# Nanobody edits at the surface of an antibiotic biosynthesis monooxygenase

The target is an antibiotic biosynthesis monooxygenase from Hyphomonadaceae.

Target sequence: MSPFYLFAEISPKPEHFEEARDAVMSIVQQTRDEPGCERFDLFENEAEHRLYLFEEWRDQADLDAHYEKPYTAEVFSKYENWLLRAPAVSKMQKRA

Starting nanobody, numbered sequentially along the chain: EVQLVESGGGLVEAGGSLRLSCVASGLISSNASMAWFRQVPGQEREFVSHIPWFTGLTYYADSVKGRFTISRDNAKNAMYLQMNELKPDDTAVYYCAAGLRFSRKYYEPSKYDFWGQGTQVTVSS

All structures here are computational predictions, and every outcome is calculated from the modelled interface rather than measured.

## The binder's loops and the target's helices

With P52R and Y106F in the binder, affinity for the target will probably fall sharply. In the starting design, P52 of CDR2 has no persistent target contact, and Y106 of CDR3 only grazes the target's D64. The mutant cannot be placed reliably on the target, so contacts do not explain the result. The starting design remains the current lead.

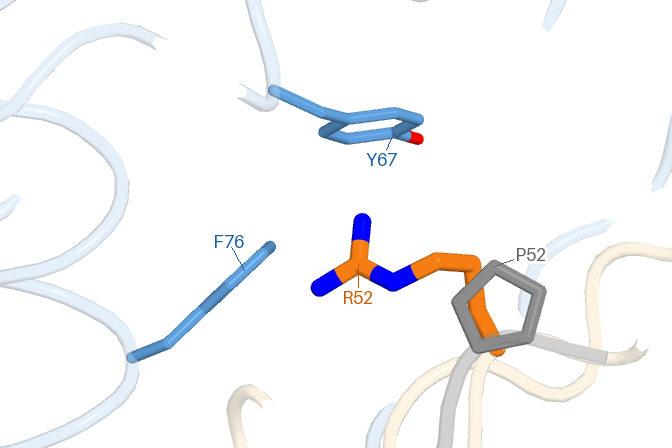
The binder's P52R edit beside target Y67 and F76, with the old side chain gray, the new one orange and target residues blue. Here and below, any dashes link polar atoms that lie close in one sampled model; the description keeps to bonds found in a majority of the models.

F54S and R104G together likely make a far poorer binder than the current lead. The binder's F54 rests against a largely hydrophobic patch formed by target F76, Y79, L83 and P87, while its R104 forms a salt bridge with target E68. Serine cannot cover that patch and glycine has no charge to offer. Either loss could be why no dependable binding arrangement emerges.

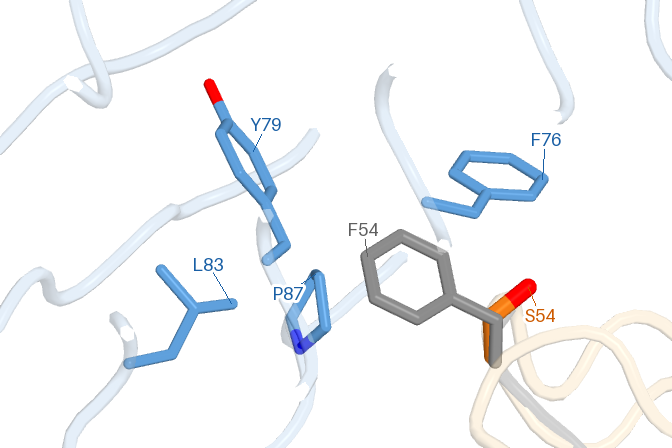
F54S among target F76, Y79, L83 and P87, with the mutant overlaid on the earlier design's pose.

For S29L with F54Y, the predicted call is much worse. The binder's S29, in CDR1, only brushes target E80, and leucine offers that carboxylate no polar partner. Tyrosine keeps the ring at position 54 but adds a hydroxyl that may be costly to bury. The mutant's placement is too uncertain to test either idea.

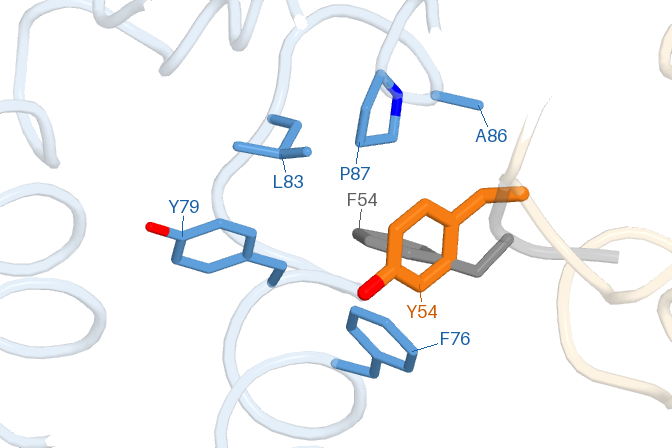
F54Y near target F76, Y79, L83, A86 and P87, with the mutant overlaid on the earlier design's pose.

## Target E80 and the segment around P87

There is reason to expect that S29R and T55V make binding stronger. The binder's R29 reaches target E80 and forms a salt bridge. Where T55 lay against target Y67 and F76, V55 makes backbone-to-backbone hydrogen bonds with target P87 and V89, where a loop leads into a strand. Valine's preference for extended backbones may suit this pairing.

The binder's W53 also gains contact with target F76 and A86, and its N31 bonds to the F76 backbone. Its S30 lets go of F76 and E80, and its F54 leaves target Y79. Neither edit can take sole credit, and both carry forward in the current lead.

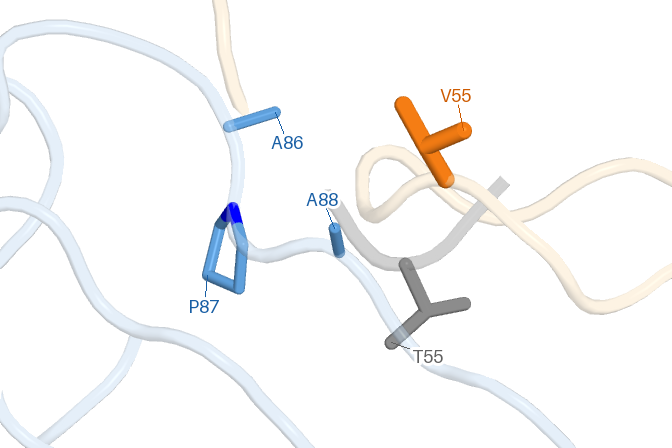
T55V beside target A86, P87 and A88, with the old binder overlaid on the new pose.

I would call R29K, F102H and S103L a heavy loss for predicted binding. In the current lead, F102 of CDR3 lies along target D64, Y67 and E68, and S103 hydrogen-bonds to E68. Histidine is a smaller, more polar ring, and leucine cannot make serine's side-chain bond, although lysine preserves the charge facing target E80. No trustworthy complex is obtained, so the cause stays open.

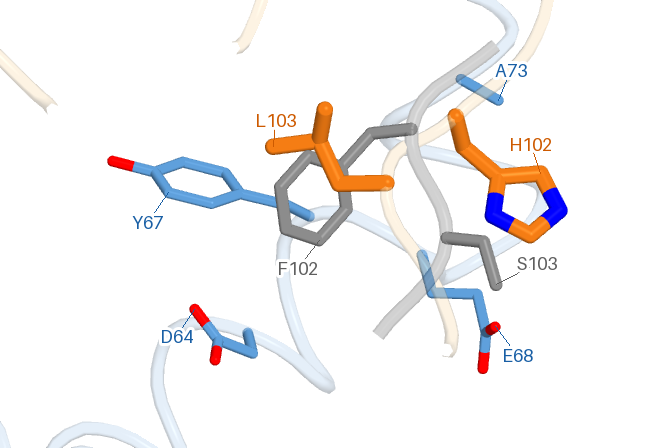
F102H and S103L near target D64, Y67, E68 and A73, with the mutant overlaid on the earlier design's pose.

W53Y, V55M and R104H likely disfavor complex formation strongly. The binder's W53 spans target F76, L83, A86 and P87, an area tyrosine may cover less well. Methionine lacks the branching of V55, and a mostly neutral histidine is a weak substitute for R104 opposite target E68. These remain inferences, as the mutant has no well-defined position on the target.

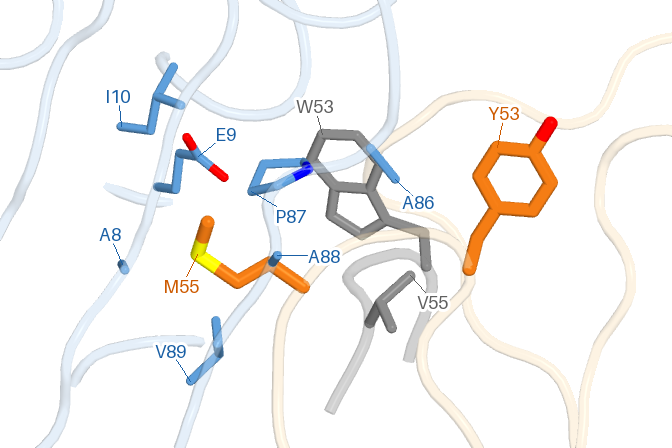
V55M and W53Y near target A8, E9, I10 and A86 to V89, with the mutant overlaid on the earlier design's pose.

Given I28T and P52R, affinity will probably drop steeply. Neither I28 nor P52 of the binder holds a lasting target contact, yet the mutant cannot be positioned with any certainty. The contacts offer no explanation. Both P52R mutants so far place a long, charged side chain in a binder that also carries R104, and may crowd that setting.

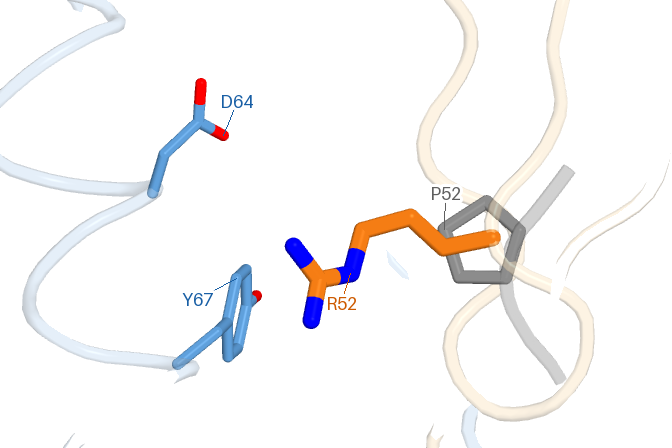
P52R beside target D64 and Y67.

## CDR3 and the helix bearing D64 and E68

R104G and E108S likely yield a poorer binder than the current lead. The binder's G104 keeps the backbone hydrogen bond to target E68, but loses arginine's salt bridge and its contact with target D64. Binder position 108 makes no regular contact before or after. The binder's K105 moves onto E68 and its F102 gains target F76, while its L57 leaves target Y67 and K91 and its N31 loses the bond to F76. Leaving the acidic helix without a salt bridge plausibly contributes.

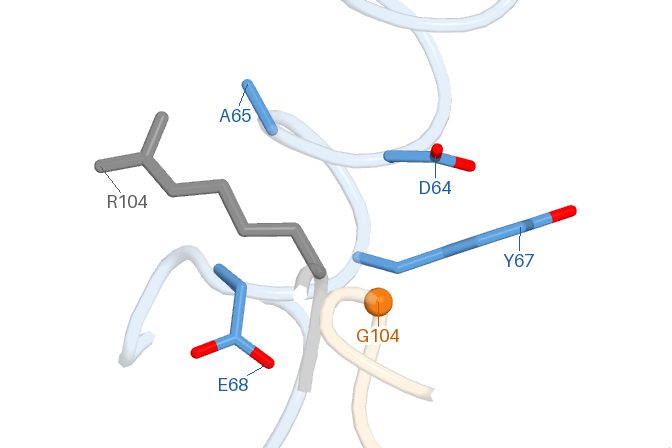
R104G beside target D64, A65, Y67 and E68.

For F102M with S103D, the predicted verdict is far worse. Methionine replaces the binder's flat ring against target Y67 with a flexible chain. Aspartate puts a negative charge where S103 hydrogen-bonded to target E68, with D64 nearby. Repulsion is a reasonable suspicion, but the modelled complex is too uncertain to confirm it.

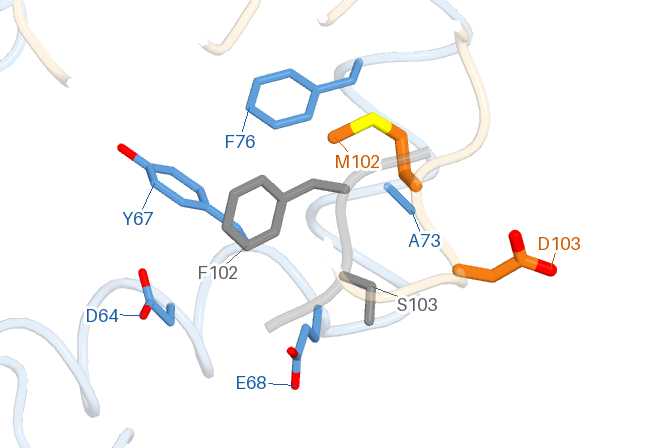
F102M and S103D near target D64, Y67, E68, A73 and F76.

R29T and R104G can be expected to make binding much weaker. The binder's T29 no longer engages target E80, and its G104 holds target E68 only through the backbone. Its K105 and F102 make the same new contacts as in the R104G and E108S mutant, while its N31, L57 and Y59 lose interactions with target F76, Y67 and Q60, respectively. Giving up both salt bridges may explain the larger decline.

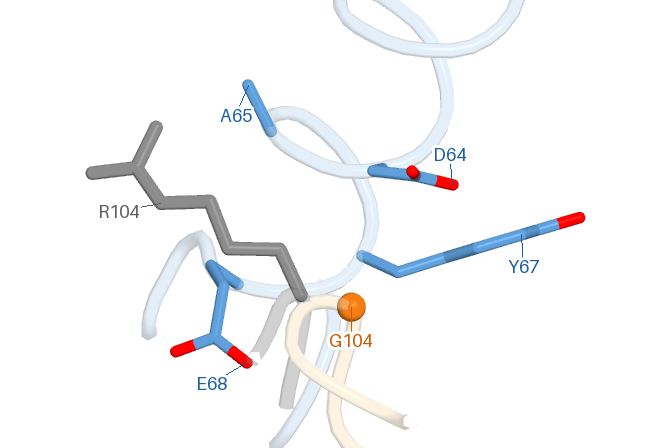
R104G near target D64, A65, Y67 and E68.

## CDR1 and the hydrophobic side chains

I would judge I28T, R29S and V55I a major setback for predicted binding. The binder's T28 only skims target E80, and its S29 loses both the salt bridge and any sustained contact. Its I55 retains backbone pairing with target P87 but not with V89. The extra carbon may hold the chains slightly apart, although the CDR1 edits could matter as much.

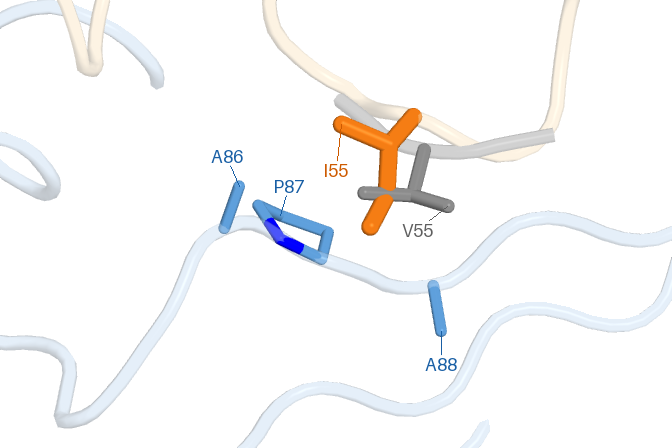
V55I beside target A86, P87 and A88.

W53F and F102L likely weigh heavily against complex formation. Both keep the binder hydrophobic but shrink its side chains, one facing target F76, L83, A86 and P87, the other facing target D64, Y67 and E68. No credible arrangement is found for the mutant. Ring size and shape may matter here beyond hydrophobicity.

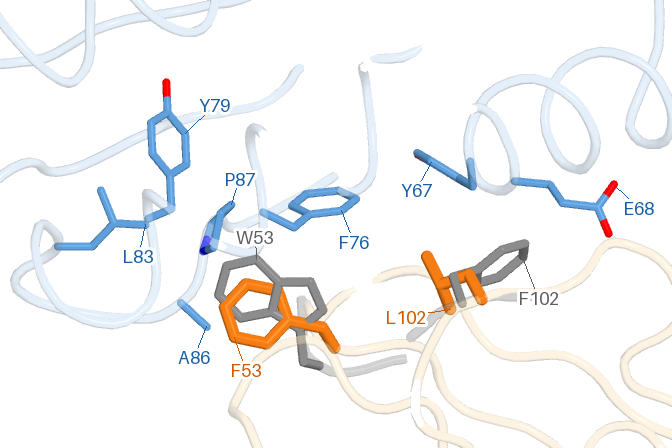
W53F and F102L near target Y67, E68, F76, Y79, L83, A86 and P87.

With R29S and L57I, affinity will probably stay about where it is. The binder's S29 replaces the salt bridge to target E80 with a hydrogen bond, and its I57 touches target Y67, V89 and K91 just as leucine did. Arginine at position 29 thus seems dispensable when a polar link to E80 survives and the other contacts hold. The current lead is retained without these edits.

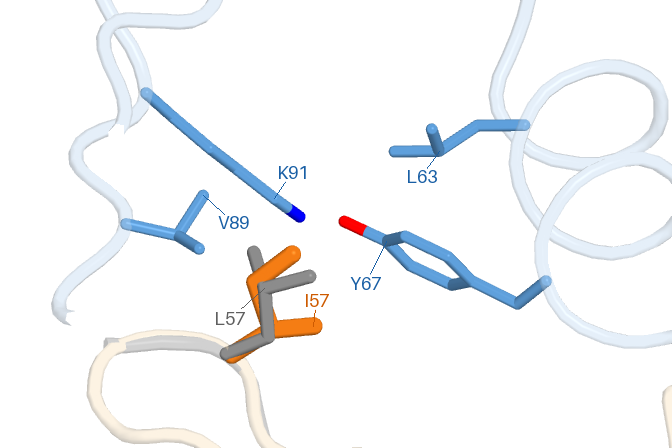
L57I among target L63, Y67, V89 and K91.

R29T, N31T and V55Y likely give a weaker binder than the current lead. The binder's T29 makes only glancing contact with target E80. Its T31 leans on target F76 but loses asparagine's hydrogen bond to that backbone. Its Y55 keeps the backbone pairing with target P87 and V89 and adds contact with A86, while its S30 and Y59 gain contact with target E80 and Q60. Since the larger ring is accommodated, the lost polar interactions in CDR1 are a plausible cause.

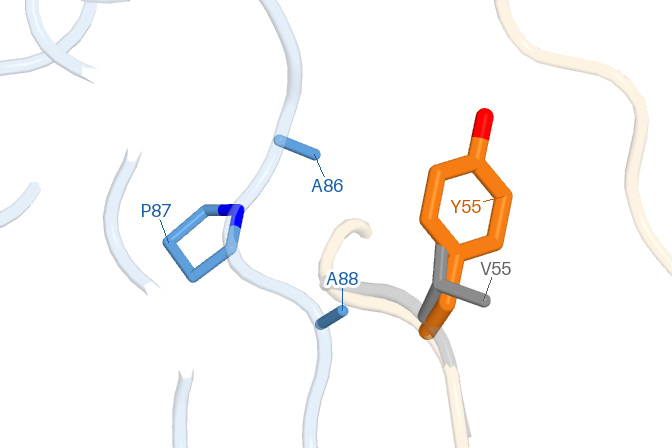
V55Y beside target A86, P87 and A88.

## The surface around target Y67 and F76

For P52R, L57M and R104G, the predicted call is better. The binder shifts on the target, and its R52 forms salt bridges with target D64 and E68 while lying against Y67, contacts proline never made. Its G104 gives up the salt bridge to E68 but keeps the backbone bond. Its M57 touches target Y67, without leucine's contacts to V89 and K91.

In the new pose, the binder's S30 hydrogen-bonds to target E80 and the F76 backbone, its N31 loses the bond to F76, and its W53 leaves F76 and A86. Its V55 now sits against target Y67, F76 and V89.

P52R and R104G each appeared earlier in mutants predicted to bind less well. Together they may amount to moving an arginine: removing R104 frees the acidic helix, and R52 supplies the missing charge from CDR2. A role for L57M cannot be excluded. All three edits join the current lead.

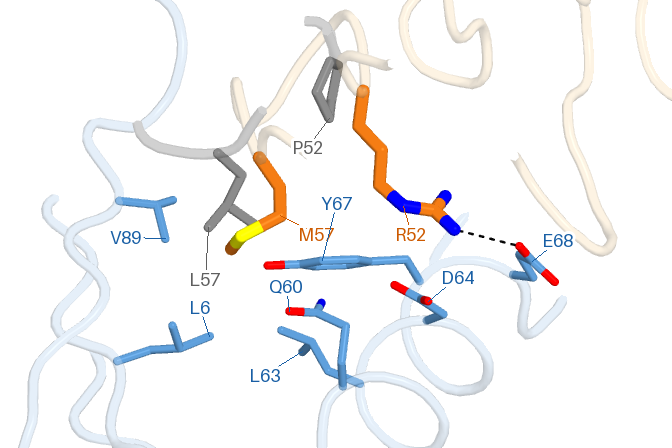
L57M and P52R near target L6, Q60, L63, D64, Y67, E68 and V89.

There are grounds to expect that F54M, V55A and S103N make binding far weaker. The binder's F54 now covers target F76, Y79, A86 and P87, with V55 beside it, so methionine and alanine would thin a continuous hydrophobic surface. Asparagine also enlarges binder position 103 against target E68. The mutant's orientation is unresolved, leaving these effects inseparable.

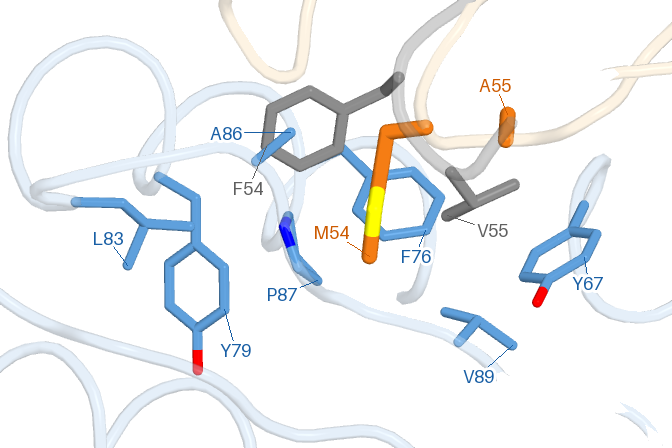
F54M and V55A near target Y67, F76, Y79, L83, A86, P87 and V89.

I would rate R29Y, S30H and Y59T as very damaging to predicted binding. Tyrosine removes the binder's charge opposite target E80, and histidine may be too bulky where S30 fits closely against target F76 and E80. Threonine is probably too short to reproduce the hydrogen bonds from the binder's Y59 to target Q60 and D64. No reliable complex is available to distinguish these possibilities.

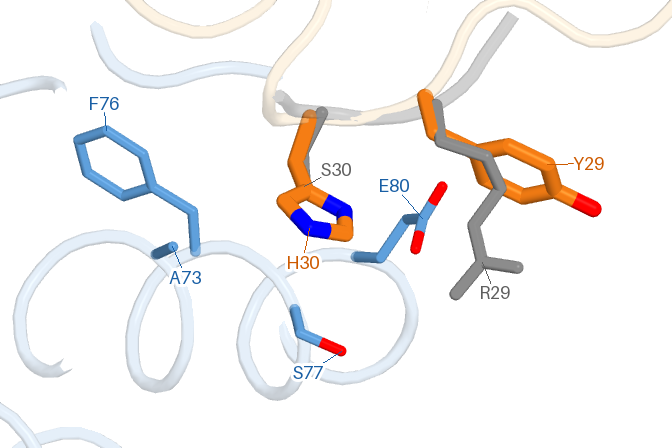
S30H and R29Y near target A73, F76, S77 and E80.

I28T, R29S and V55I, now applied to the R52-bearing lead, likely disfavor complex formation by a wide margin. The binder's T28 and S29 only brush target E80. Its I55 keeps valine's contacts and adds target P87, while its S30, F54 and M57 gain interactions with target S77, L83 and L63, respectively. However, the binder's R52 loses its salt bridges to target D64 and E68, and its S103 leaves E68. The added contacts apparently cannot offset the lost charge pairs.

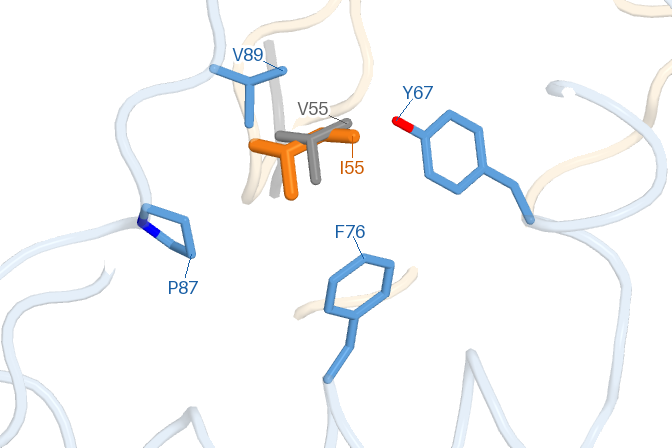
V55I beside target Y67, F76, P87 and V89.

## What the target wants from a binder

The best design overall carries S29R, P52R, T55V, L57M and R104G. It is predicted to bind far better than the starting nanobody, although its modelled interface is only moderately certain.

Final sequence: EVQLVESGGGLVEAGGSLRLSCVASGLIRSNASMAWFRQVPGQEREFVSHIRWFVGMTYYADSVKGRFTISRDNAKNAMYLQMNELKPDDTAVYYCAAGLRFSGKYYEPSKYDFWGQGTQVTVSS

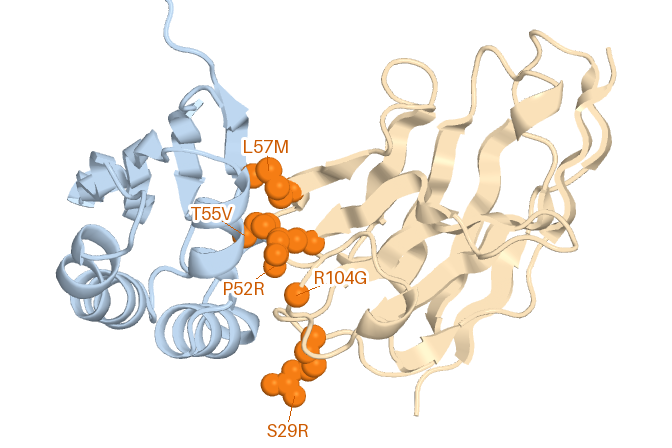
The whole final complex, with the target pale blue, the binder pale orange and side chains that differ from the start shown as orange spheres.

The predictions favor a hydrophobic center flanked by partners for the target's acidic residues. Target D64 and E68 are best served by an arginine at binder position 52, accompanied by glycine at 104. Target E80 favors a polar partner, supplied by the binder's R29 and a small hydrogen-bonding S30. The binder's N31 adds hydrogen bonds to target A73 and S77, and its Y59 reaches target Q60 and D64.

In the center, the predictions favor phenylalanine at binder position 54 against target F76, Y79, A86 and P87, and a compact valine at 55 against target Y67, F76 and V89. Binder position 57 accepts several nonpolar side chains beside Y67.

The predictions argue against removing an arginine from the acidic helix without replacing it, introducing R52 while R104 remains, or leaving E80 without a polar partner. Every mutant that replaces the binder's W53, F54, F102 or S103 also fares much worse in the calculations. Because all edits come in combinations, these preferences describe sets of residues more securely than any single position.